The target is holo-[acyl-carrier-protein] synthase from Actinomycetes, an enzyme that attaches a phosphopantetheine arm to acyl carrier protein. The site is a patch of helices and loops that mixes nonpolar side chains, charged groups and exposed backbone.

Target sequence: MDHQQIFRDLGAAALATAGRPLSGIGIDLVAISHFSGQLAQPGSSFRTIFTAREQRACLVAADPDASFAARWAAREAFIKAWSQALYGHQPAIADTVEVFSQIEVLLDAWHRPALVLSGEVKEAFECSLPPAQICISLSHDGNYAAAIAVICQQ

Starting minibinder, 90 residues: QSNLERILDIVDESKDSEEIFRRVYAFMLEHMGGSFTPEERAALDAAYRDGLATGDYDNNLARLFLVARASAPEEEKHRFTLLAGLWWNR

Co-folded model of the target and the binder:
């Protein structure tokens, strides 16, 4: 996989939001085969981390390994973007397994992904920043899944 | 609708691990039982007895998914491996 393409996709996403103030941006890369190995191993928290509807969507997708890995990358990218938006202030929420279950990737009727917050994470996000929109973009190629998350003011 | 998708419907519709476990076993007997070898049927029944005896529905559900994998189409076998991994505790 060409890692330069992932960074060019980052730049394209940032330009798409250039008309609104950017609060934070995050990126994450996940090695698909390594992540799939973790999913197949006993004793993981991934059944709790991924919602039931995410698990179904991934298990029926054309490439279930890439689908799971991309959703994990999206969670990590969002956490990094939120952390950047809060630079200079104490963290809004702990980086724990429970946090990941409240950061969900949903598809619309045309299979376009969006990130949806719930529970304590949603409350903390809304309290920590002015009204903001979260945009995500997902991609995979070869053995890597990538996500970018952008937080911008509404 | 494939047997995988029907099993996933049971997972989505059920209230807890015990209900999933019982319904998946019943589904596999009713809709897949004709395709199991005697060894696969014995593994299925053993997993079911162990789950009922111990109350460990998650791990024994993972065993049911591995039996389903054995008779699944080649393109679905990995998906059953992932599903079993999601349910298998240490």
């Amino acid at each position: 996989m060409d890692h330069q393409q992932i960074f060019r996709d980052l730049g394209a996403a940032a330009l798409a939001t250039a008309g609104r103030p950017l609060s934070g941006i995050g990126i994450d890369l996940v090695a698909i085969s390594h992540f799939s190995g973790q999913l197949a191993q006993p004793g993981s928290s991934f059944r709790t981390i991924f919602t039931a509807r995410e698990q179904r969507a991934c298990l029926v997708a054309a490439d279930p390994d890439a689908s799971f890995a991309a959703r994990w990358a999206a969670r990590e990218a969002f956490i990094k973007a939120w952390s950047q938006a809060l630079y200079g202030h104490q963290p809004a929420i702990a980086d724990t397994v429970e946090v990941f279950s409240q950061i969900e990737v949903l598809l619309d009727a045309w299979h376009r992904p969006a990130l949806v917050l719930s529970g304590e994470v949603k409350e903390a996000f809304e309290c920590s920043l002015p009204p903001a929109q979260i945009c995500i973009s997902l991609s995979h190629d070869g053995n890597y899944a990538a996500a970018i998350a952008v937080i911008c003011q509404q | 609708q494939s047997n995988l998708e029907r099993i996933l419907d049971i997972v989505d519709e059920s209230k807890d691990s015990e209900e999933i476990f019982r319904r998946v076993y019943a589904f596999m007997l009713e809709h897949m039982g004709g395709s199991f070898t005697p060894e696969e049927r014995a593994a299925l029944d053993a997993a079911y007895r162990d789950g009922l005896a111990t109350g460990d529905y998650d791990n024994n559900l993972a065993r049911l998914f591995l039996v389903a994998r054995a008779s699944a189409p080649e393109e679905e076998k990995h998906r059953f491996t992932l599903l079993a991994g999601l349910w298998w505790n240490r």

Every structure and every change in binding described here comes from computation, with nothing measured in a laboratory. Each candidate is made from, and compared with, the template: the best design so far, initially the starting one. Replacements always belong to the binder.

## Candidate 1

Problem: Binder Arg79 hydrogen-bonds to the backbone of target Leu59, Ala61 and Ala62 and rests against Pro64. Binder Trp88 meets target Pro42 and Gly43, which binder Arg90 only grazes. Is R79M/W88V/R90M predicted to be deleterious to binding?

Solution: Yes, severely. No reliable complex emerges. Methionine cannot donate arginine's side-chain hydrogen bonds, a plausible cause, though the other replacements may contribute.

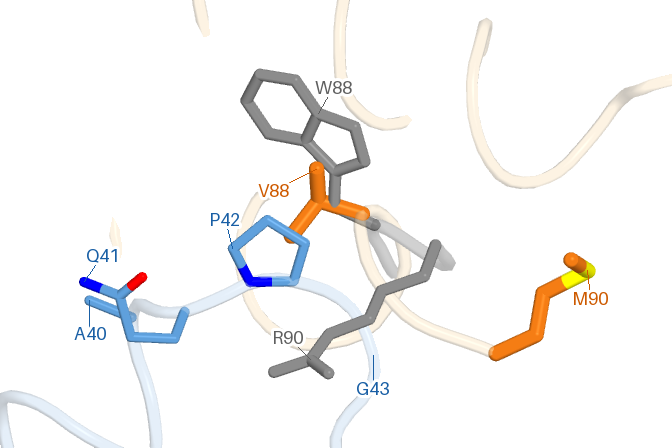
R90M and W88V are overlaid on the template's pose near target Ala40, Pro42 and Gly43, with old side chains gray, new ones orange and target residues blue. Throughout, dashed lines are the polar contacts of just the one model drawn; a bond that most other predictions lack is treated as absent in the text.

## Candidate 2

Problem: Binder Asp12 forms a salt bridge with target Arg56, binder Arg79 holds the target's backbone, and binder Thr81 brushes target Ala40. Determine whether D12E/R79M/T81V retains, exceeds or falls short of the template's predicted binding.

Solution: It falls far short, and its placement is uncertain. D12E preserves the charge and Thr81 is peripheral, so suspicion rests mainly on losing Arg79.

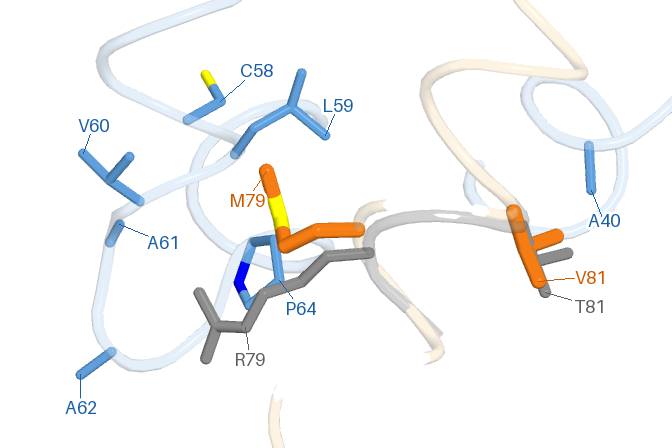
R79M and T81V are overlaid on the template's pose near target Ala40, Leu59 and Pro64.

## Candidate 3

Problem: Binder Leu86 nestles against target Phe46, Arg47 and Gln55, while binder Arg79 and Trp88 lean on target Pro64 and Pro42, respectively. In the model, does R79V/L86W/W88V tighten or loosen the complex?

Solution: It greatly loosens the modelled complex, leaving no trustworthy arrangement. The valines have less reach than the residues they replace, and tryptophan may crowd the leucine's space.

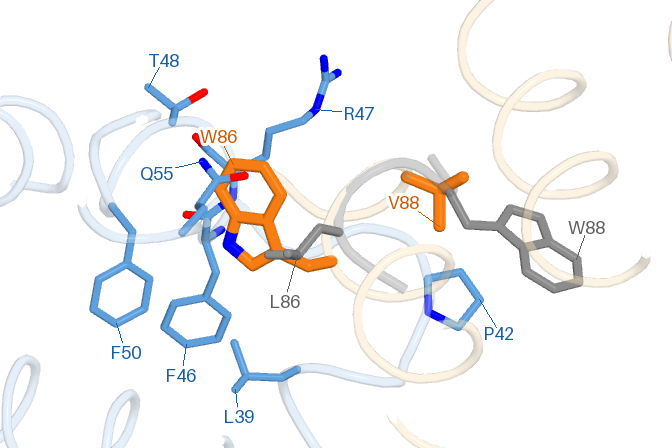
L86W and W88V are overlaid on the template's pose near target Pro42, Phe46 and Arg47.

## Candidate 4

Problem: Binder Glu5 skims target Arg56 and Val60, binder Leu8 lies against target Arg56 and Leu59, and binder Leu82 sits on target Leu59, Pro64 and Phe68. Is E5D/L8R/L82E deleterious to predicted binding?

Solution: Yes, strongly, and the binder cannot be placed with confidence. Its Glu82 would bring charge into a nonpolar patch, and its Arg8 might repel target Arg56.

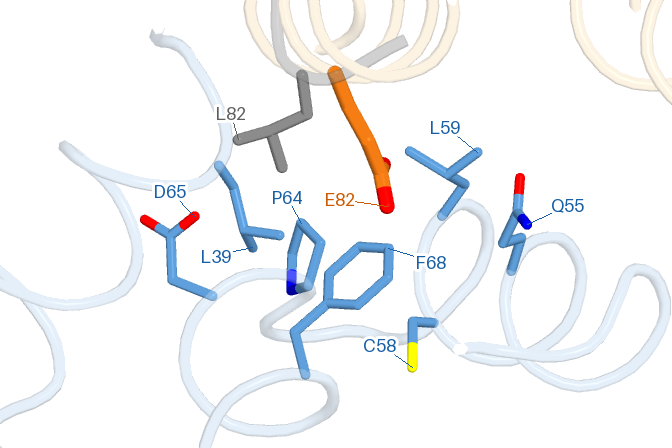
L82E is overlaid on the template's pose near target Leu59, Pro64 and Phe68.

## Candidate 5

Problem: Binder Asp9 and Asp12 pair with target Arg56, and binder Arg79 bonds to the target's backbone. Determine whether D9Q/D12Q/R79W retains, exceeds or falls short of the template's computed binding.

Solution: It falls far short, with no dependable structure. Neutral glutamines cannot form salt bridges, and tryptophan probably cannot reproduce arginine's hydrogen bonding.

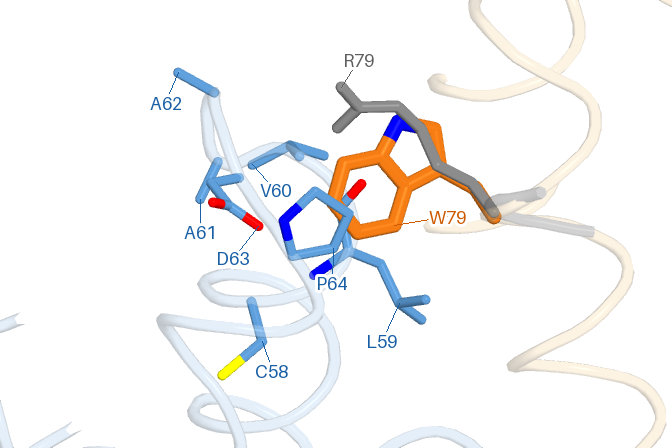
R79W is overlaid on the template's pose near target Leu59, Ala61 and Ala62.

## Candidate 6

Problem: Binder Leu8 contacts target Arg56 and Leu59, binder Gly85 lightly meets target Leu39 through Gln41, and binder Leu86 touches target Phe46, Arg47 and Gln55. Does L8N/G85N/L86K tighten or loosen the modelled complex?

Solution: It loosens it sharply, and no clear docking is predicted. Giving up the leucines likely costs nonpolar packing, while the lysine would face positively charged target Arg47.

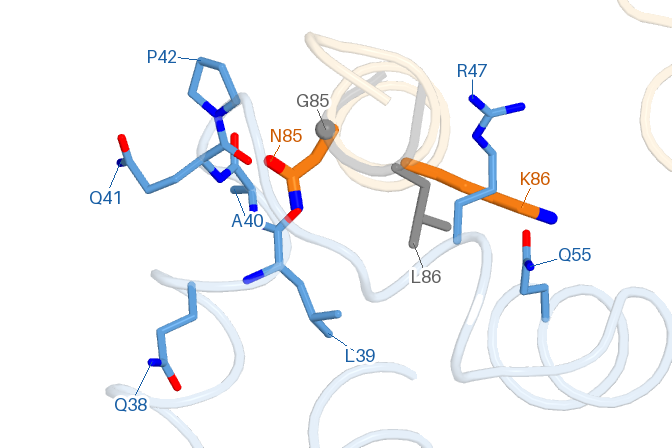
L86K and G85N are overlaid on the template's pose near target Leu39, Arg47 and Gln55.

## Candidate 7

Problem: Binder Asp58 makes a salt bridge with target Arg47, binder Arg79 engages the backbone around target Ala61, and binder Arg90 grazes target Pro42 and Gly43. Is D58K/R79W/R90L expected to harm binding?

Solution: Yes, greatly; the prediction settles on no convincing complex. Reversing the charge at position 58 could turn attraction into repulsion, compounding the loss of Arg79.

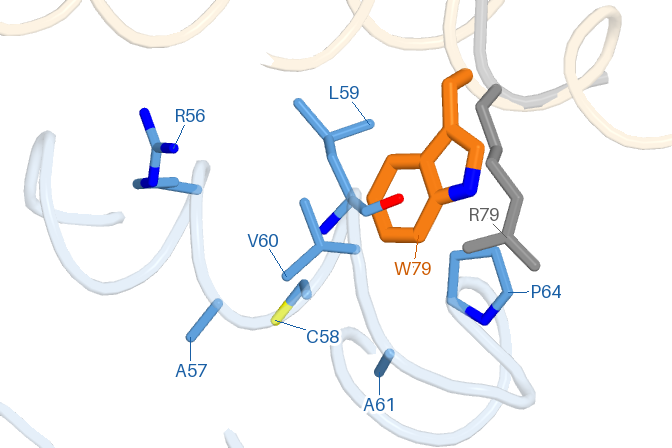
R79W is overlaid on the template's pose near target Leu59, Ala61 and Pro64.

## Candidate 8

Problem: Binder Asp58 pairs with target Arg47, while binder Arg79 and Leu82 both touch target Leu59 and Pro64. Determine whether D58E/R79I/L82T retains, exceeds or falls short of the template's predicted binding.

Solution: It falls short by a wide margin, and its contacts cannot be read reliably. Glutamate keeps the charge, so the likelier costs are isoleucine's lack of side-chain hydrogen bonding and threonine's smaller nonpolar surface.

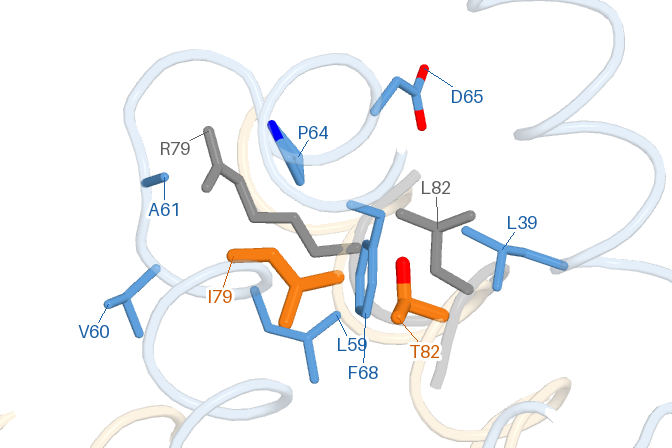
L82T and R79I are overlaid on the template's pose near target Leu59, Pro64 and Phe68.

## Candidate 9

Problem: Arg79, Leu82 and Leu86 line one face of the binder's fifth helix, spanning the target from Pro64 to Phe46. In the model, does R79Y/L82Y/L86I tighten or loosen the complex?

Solution: It loosens the modelled complex drastically, leaving the binder's position in doubt. Shape may matter as well as hydrophobicity: tyrosine adds a rigid ring, and isoleucine branches closer to the backbone than leucine.

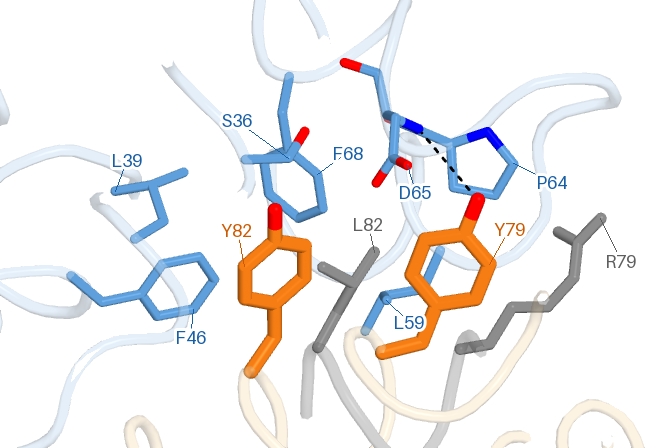
L82Y and R79Y appear with target Leu59, Pro64, Asp65 and Phe68.

## Candidate 10

Problem: Binder Gln1 brushes target Arg56, binder Glu40 has no lasting target contact, and binder His78 rests on and hydrogen-bonds to target Asp65. Is Q1R/E40D/H78R deleterious to predicted binding?

Solution: No; it is predicted to be advantageous and becomes the template. Binder Arg78 forms a salt bridge with target Asp65 and a hydrogen bond to the backbone of target Ser36. This longer, positive side chain plausibly explains the gain, although it is not tested alone. Meanwhile, binder Arg1 sits near the like charge of target Arg56, and binder Leu82 loses its packing against target Leu59.

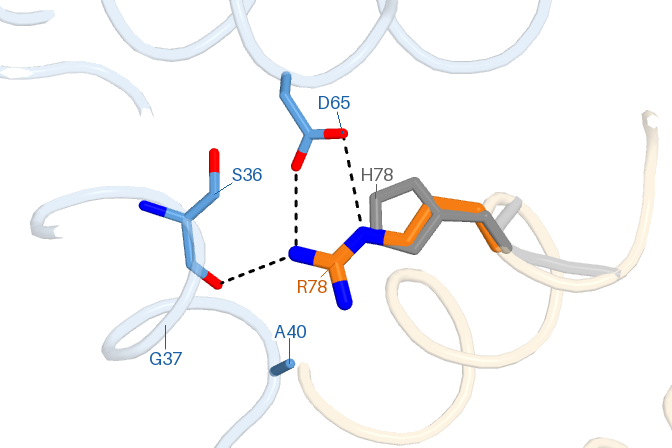
H78R appears with target Ser36 and Asp65.

## Candidate 11

Problem: Binder Arg78 links target Ser36 and Asp65. Binder Trp88 covers target Pro42 and shares a backbone hydrogen bond with target Gly43. Determine whether R78S/W88R retains, exceeds or falls short of the template's modelled binding.

Solution: It falls short. Binder Ser78 makes no steady target contact. Binder Arg88 still touches target Pro42 but bonds to the backbone of Ala40 instead of Gly43. Binder Leu82 and Leu86 gain packing against target Asp65 and Phe68, respectively, apparently too little to offset the lost salt bridge and hydrogen bonding.

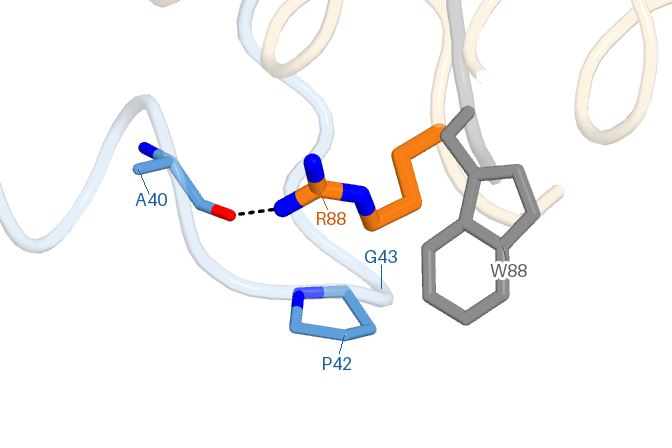
W88R appears with target Ala40, Pro42 and Gly43.

## Candidate 12

Problem: Binder Leu4 and Leu83 only skim target Leu59, whereas binder Leu82 now sits against target Leu39, Pro64 and Phe68. Does L4K/L82Y/L83K tighten or loosen the computed complex?

Solution: It loosens it greatly, with no credible placement predicted. Tyrosine may be too large for this patch, and the lysines may disturb the binder's own packing.

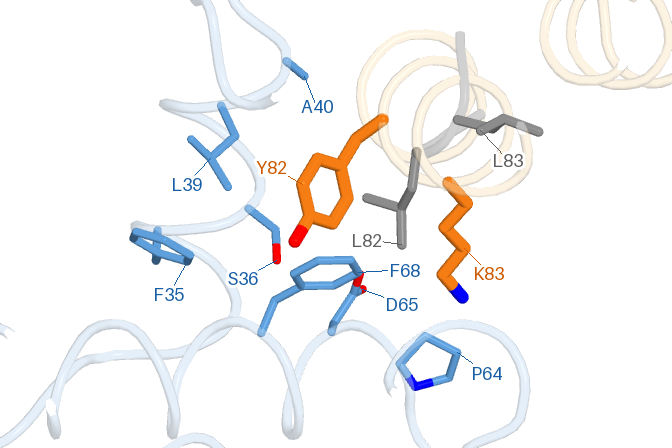
L82Y and L83K appear with target Leu39, Pro64 and Phe68.

## Candidate 13

Problem: Binder Lys15 and Phe21 have no persistent target contacts; binder Trp88 engages target Pro42 and Gly43. Is K15P/F21L/W88Q predicted to be deleterious to binding?

Solution: No; predicted binding improves, and this candidate becomes the template. Binder Gln88 keeps both the packing against target Pro42 and the backbone bond with Gly43, so an aromatic ring seems unnecessary. These unchanged contacts do not explain the gain.

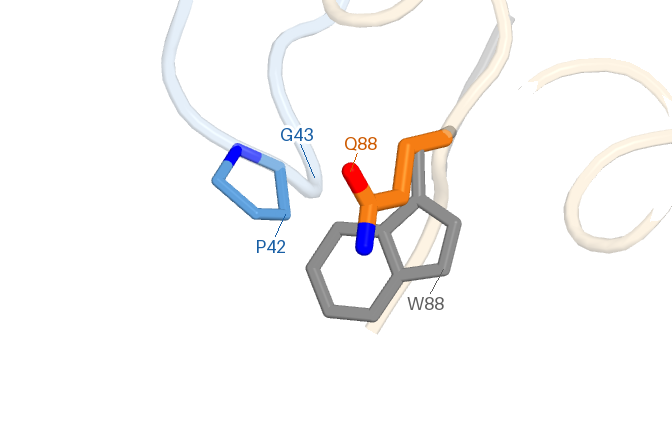
W88Q appears with target Pro42 and Gly43.

## Candidate 14

Problem: Binder Gly85 lies just within reach of target Leu39, Ala40, Gln41 and Ser44, and binder Arg90 grazes target Gly43. Determine whether G85V/R90E retains, exceeds or falls short of the template's predicted binding.

Solution: It falls far short. Binder Val85 presses against target Ala40, while binder Glu90 remains marginal. An added contact need not help: valine may hold the helix away from a surface that glycine lets it approach, though R90E could share the blame.

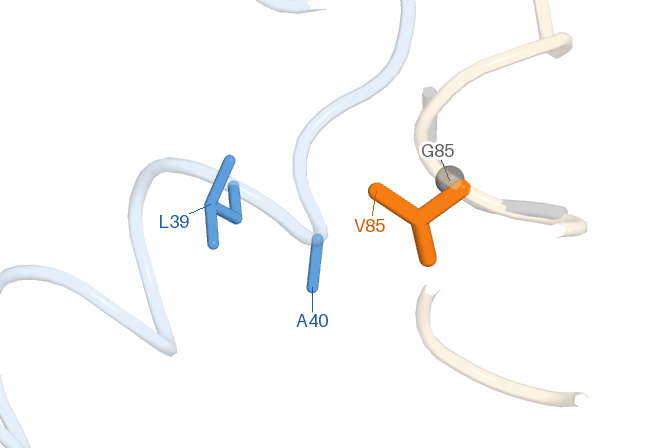
G85V appears with target Leu39 and Ala40.

## Candidate 15

Problem: Binder Leu86 and Trp87 both lie against target Arg47, with the leucine also reaching target Phe46 and Gln55. Binder Asn89 brushes target Pro42 and Gly43. In the model, does L86E/W87D/N89L tighten or loosen the complex?

Solution: It loosens the modelled complex severely, and no reliable arrangement remains. Acids might seem good partners for arginine, but this spot probably depends on nonpolar packing that they cannot supply.

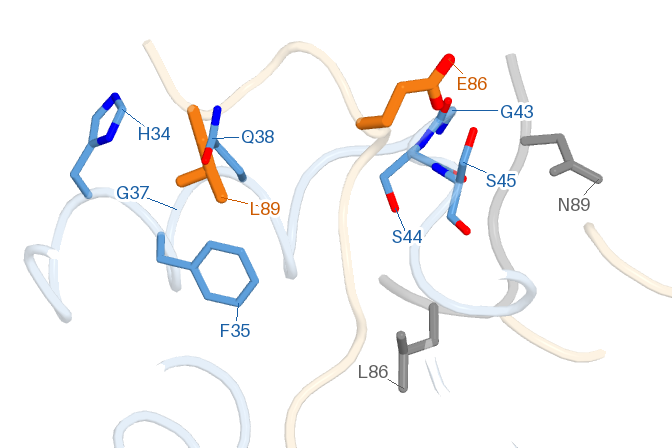
L86E and N89L are overlaid on the template's pose near target Phe35, Gly43 and Ser44.

## Candidate 16

Problem: Binder Thr81 now has no consistent target contact, and binder Arg90 only skims target Gly43. Is T81E/R90D deleterious to computed binding?

Solution: No; the prediction is more favorable, and both replacements enter the template. Binder Glu81 finds no steady partner, and binder Asp90 merely grazes target Pro42 and Gly43, so the contacts leave the improvement unexplained. Tolerance of an acid at position 90 does strengthen the suspicion against valine in G85V/R90E.

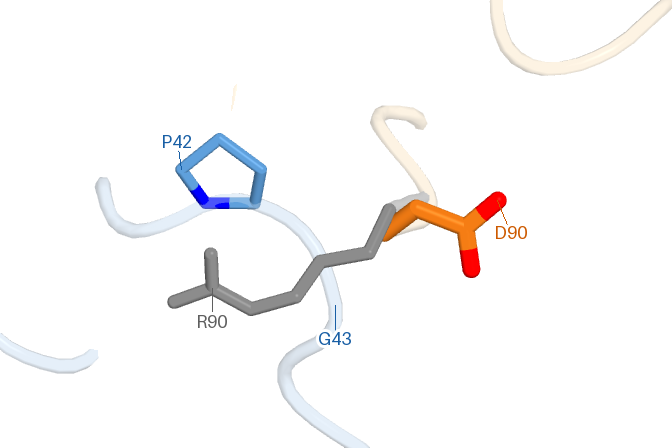
R90D appears with target Pro42 and Gly43.

## Candidate 17

Problem: Binder Ile20, Ser35 and Leu66 make no sustained contact with the target. Determine whether I20K/S35A/L66E retains, exceeds or falls short of the template's predicted binding.

Solution: It roughly retains it, and the template stays unchanged. The new residues also remain outside the interface. Binder Trp87 gains a backbone hydrogen bond to target Arg47 while binder Leu8 loses its own to target Arg56, shifts that may offset each other.

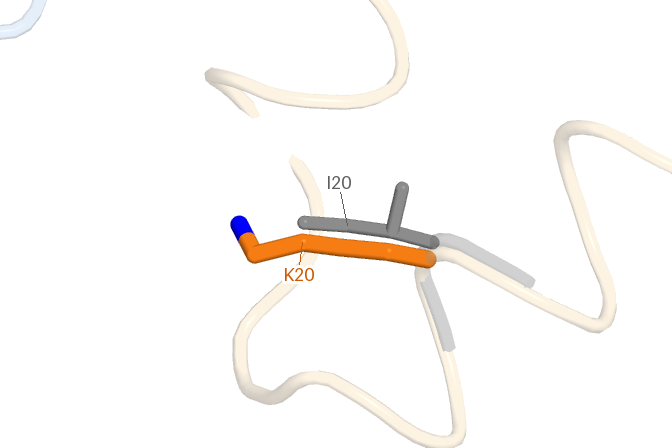
I20K appears with no target residue close enough to draw.

## What the target asks of a binder

The best design is candidate 16, which carries Q1R/K15P/F21L/E40D/H78R/T81E/W88Q/R90D. It is predicted to bind far better than the starting design, with a confidently modelled interface.

Final sequence: RSNLERILDIVDESPDSEEILRRVYAFMLEHMGGSFTPEDRAALDAAYRDGLATGDYDNNLARLFLVARASAPEEEKRRFELLAGLWQND

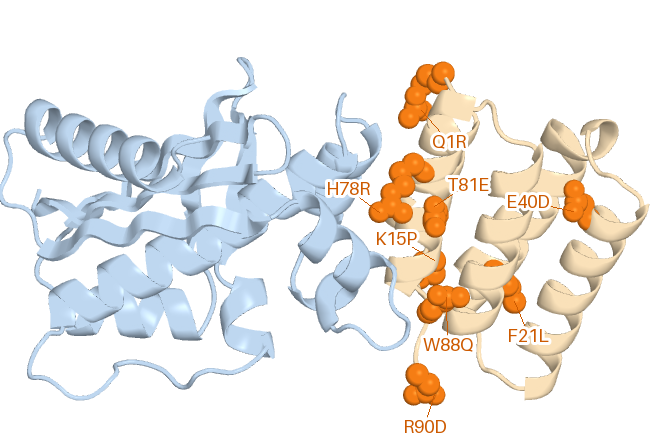
The whole final complex shows the target in pale blue, the binder in pale orange and side chains that differ from the start as orange spheres.

The predictions favor an interface built around the binder's fifth helix. Arginine at 78 pairs with target Asp65, and arginine at 79 bonds to the backbone of target Leu59 and Ala61. Leucine at 82 fits against target Leu39 and Pro64, and leucine at 86 against target Phe46, Arg47 and Gln55. Just beyond the helix, glutamine at 88 suffices to touch target Pro42 while its backbone bonds to target Gly43.

Around this core, the models favor meeting the site's arginines with both acidic and nonpolar side chains: binder Asp9, Asp12 and Leu8 for target Arg56, and binder Asp58 and Trp87 for target Arg47.

The predictions argue against replacing binder Arg79, shortening Arg78, putting charge or a different shape at 82 or 86, and enlarging Gly85. Because every candidate combines replacements, these preferences remain inferences about the individual positions.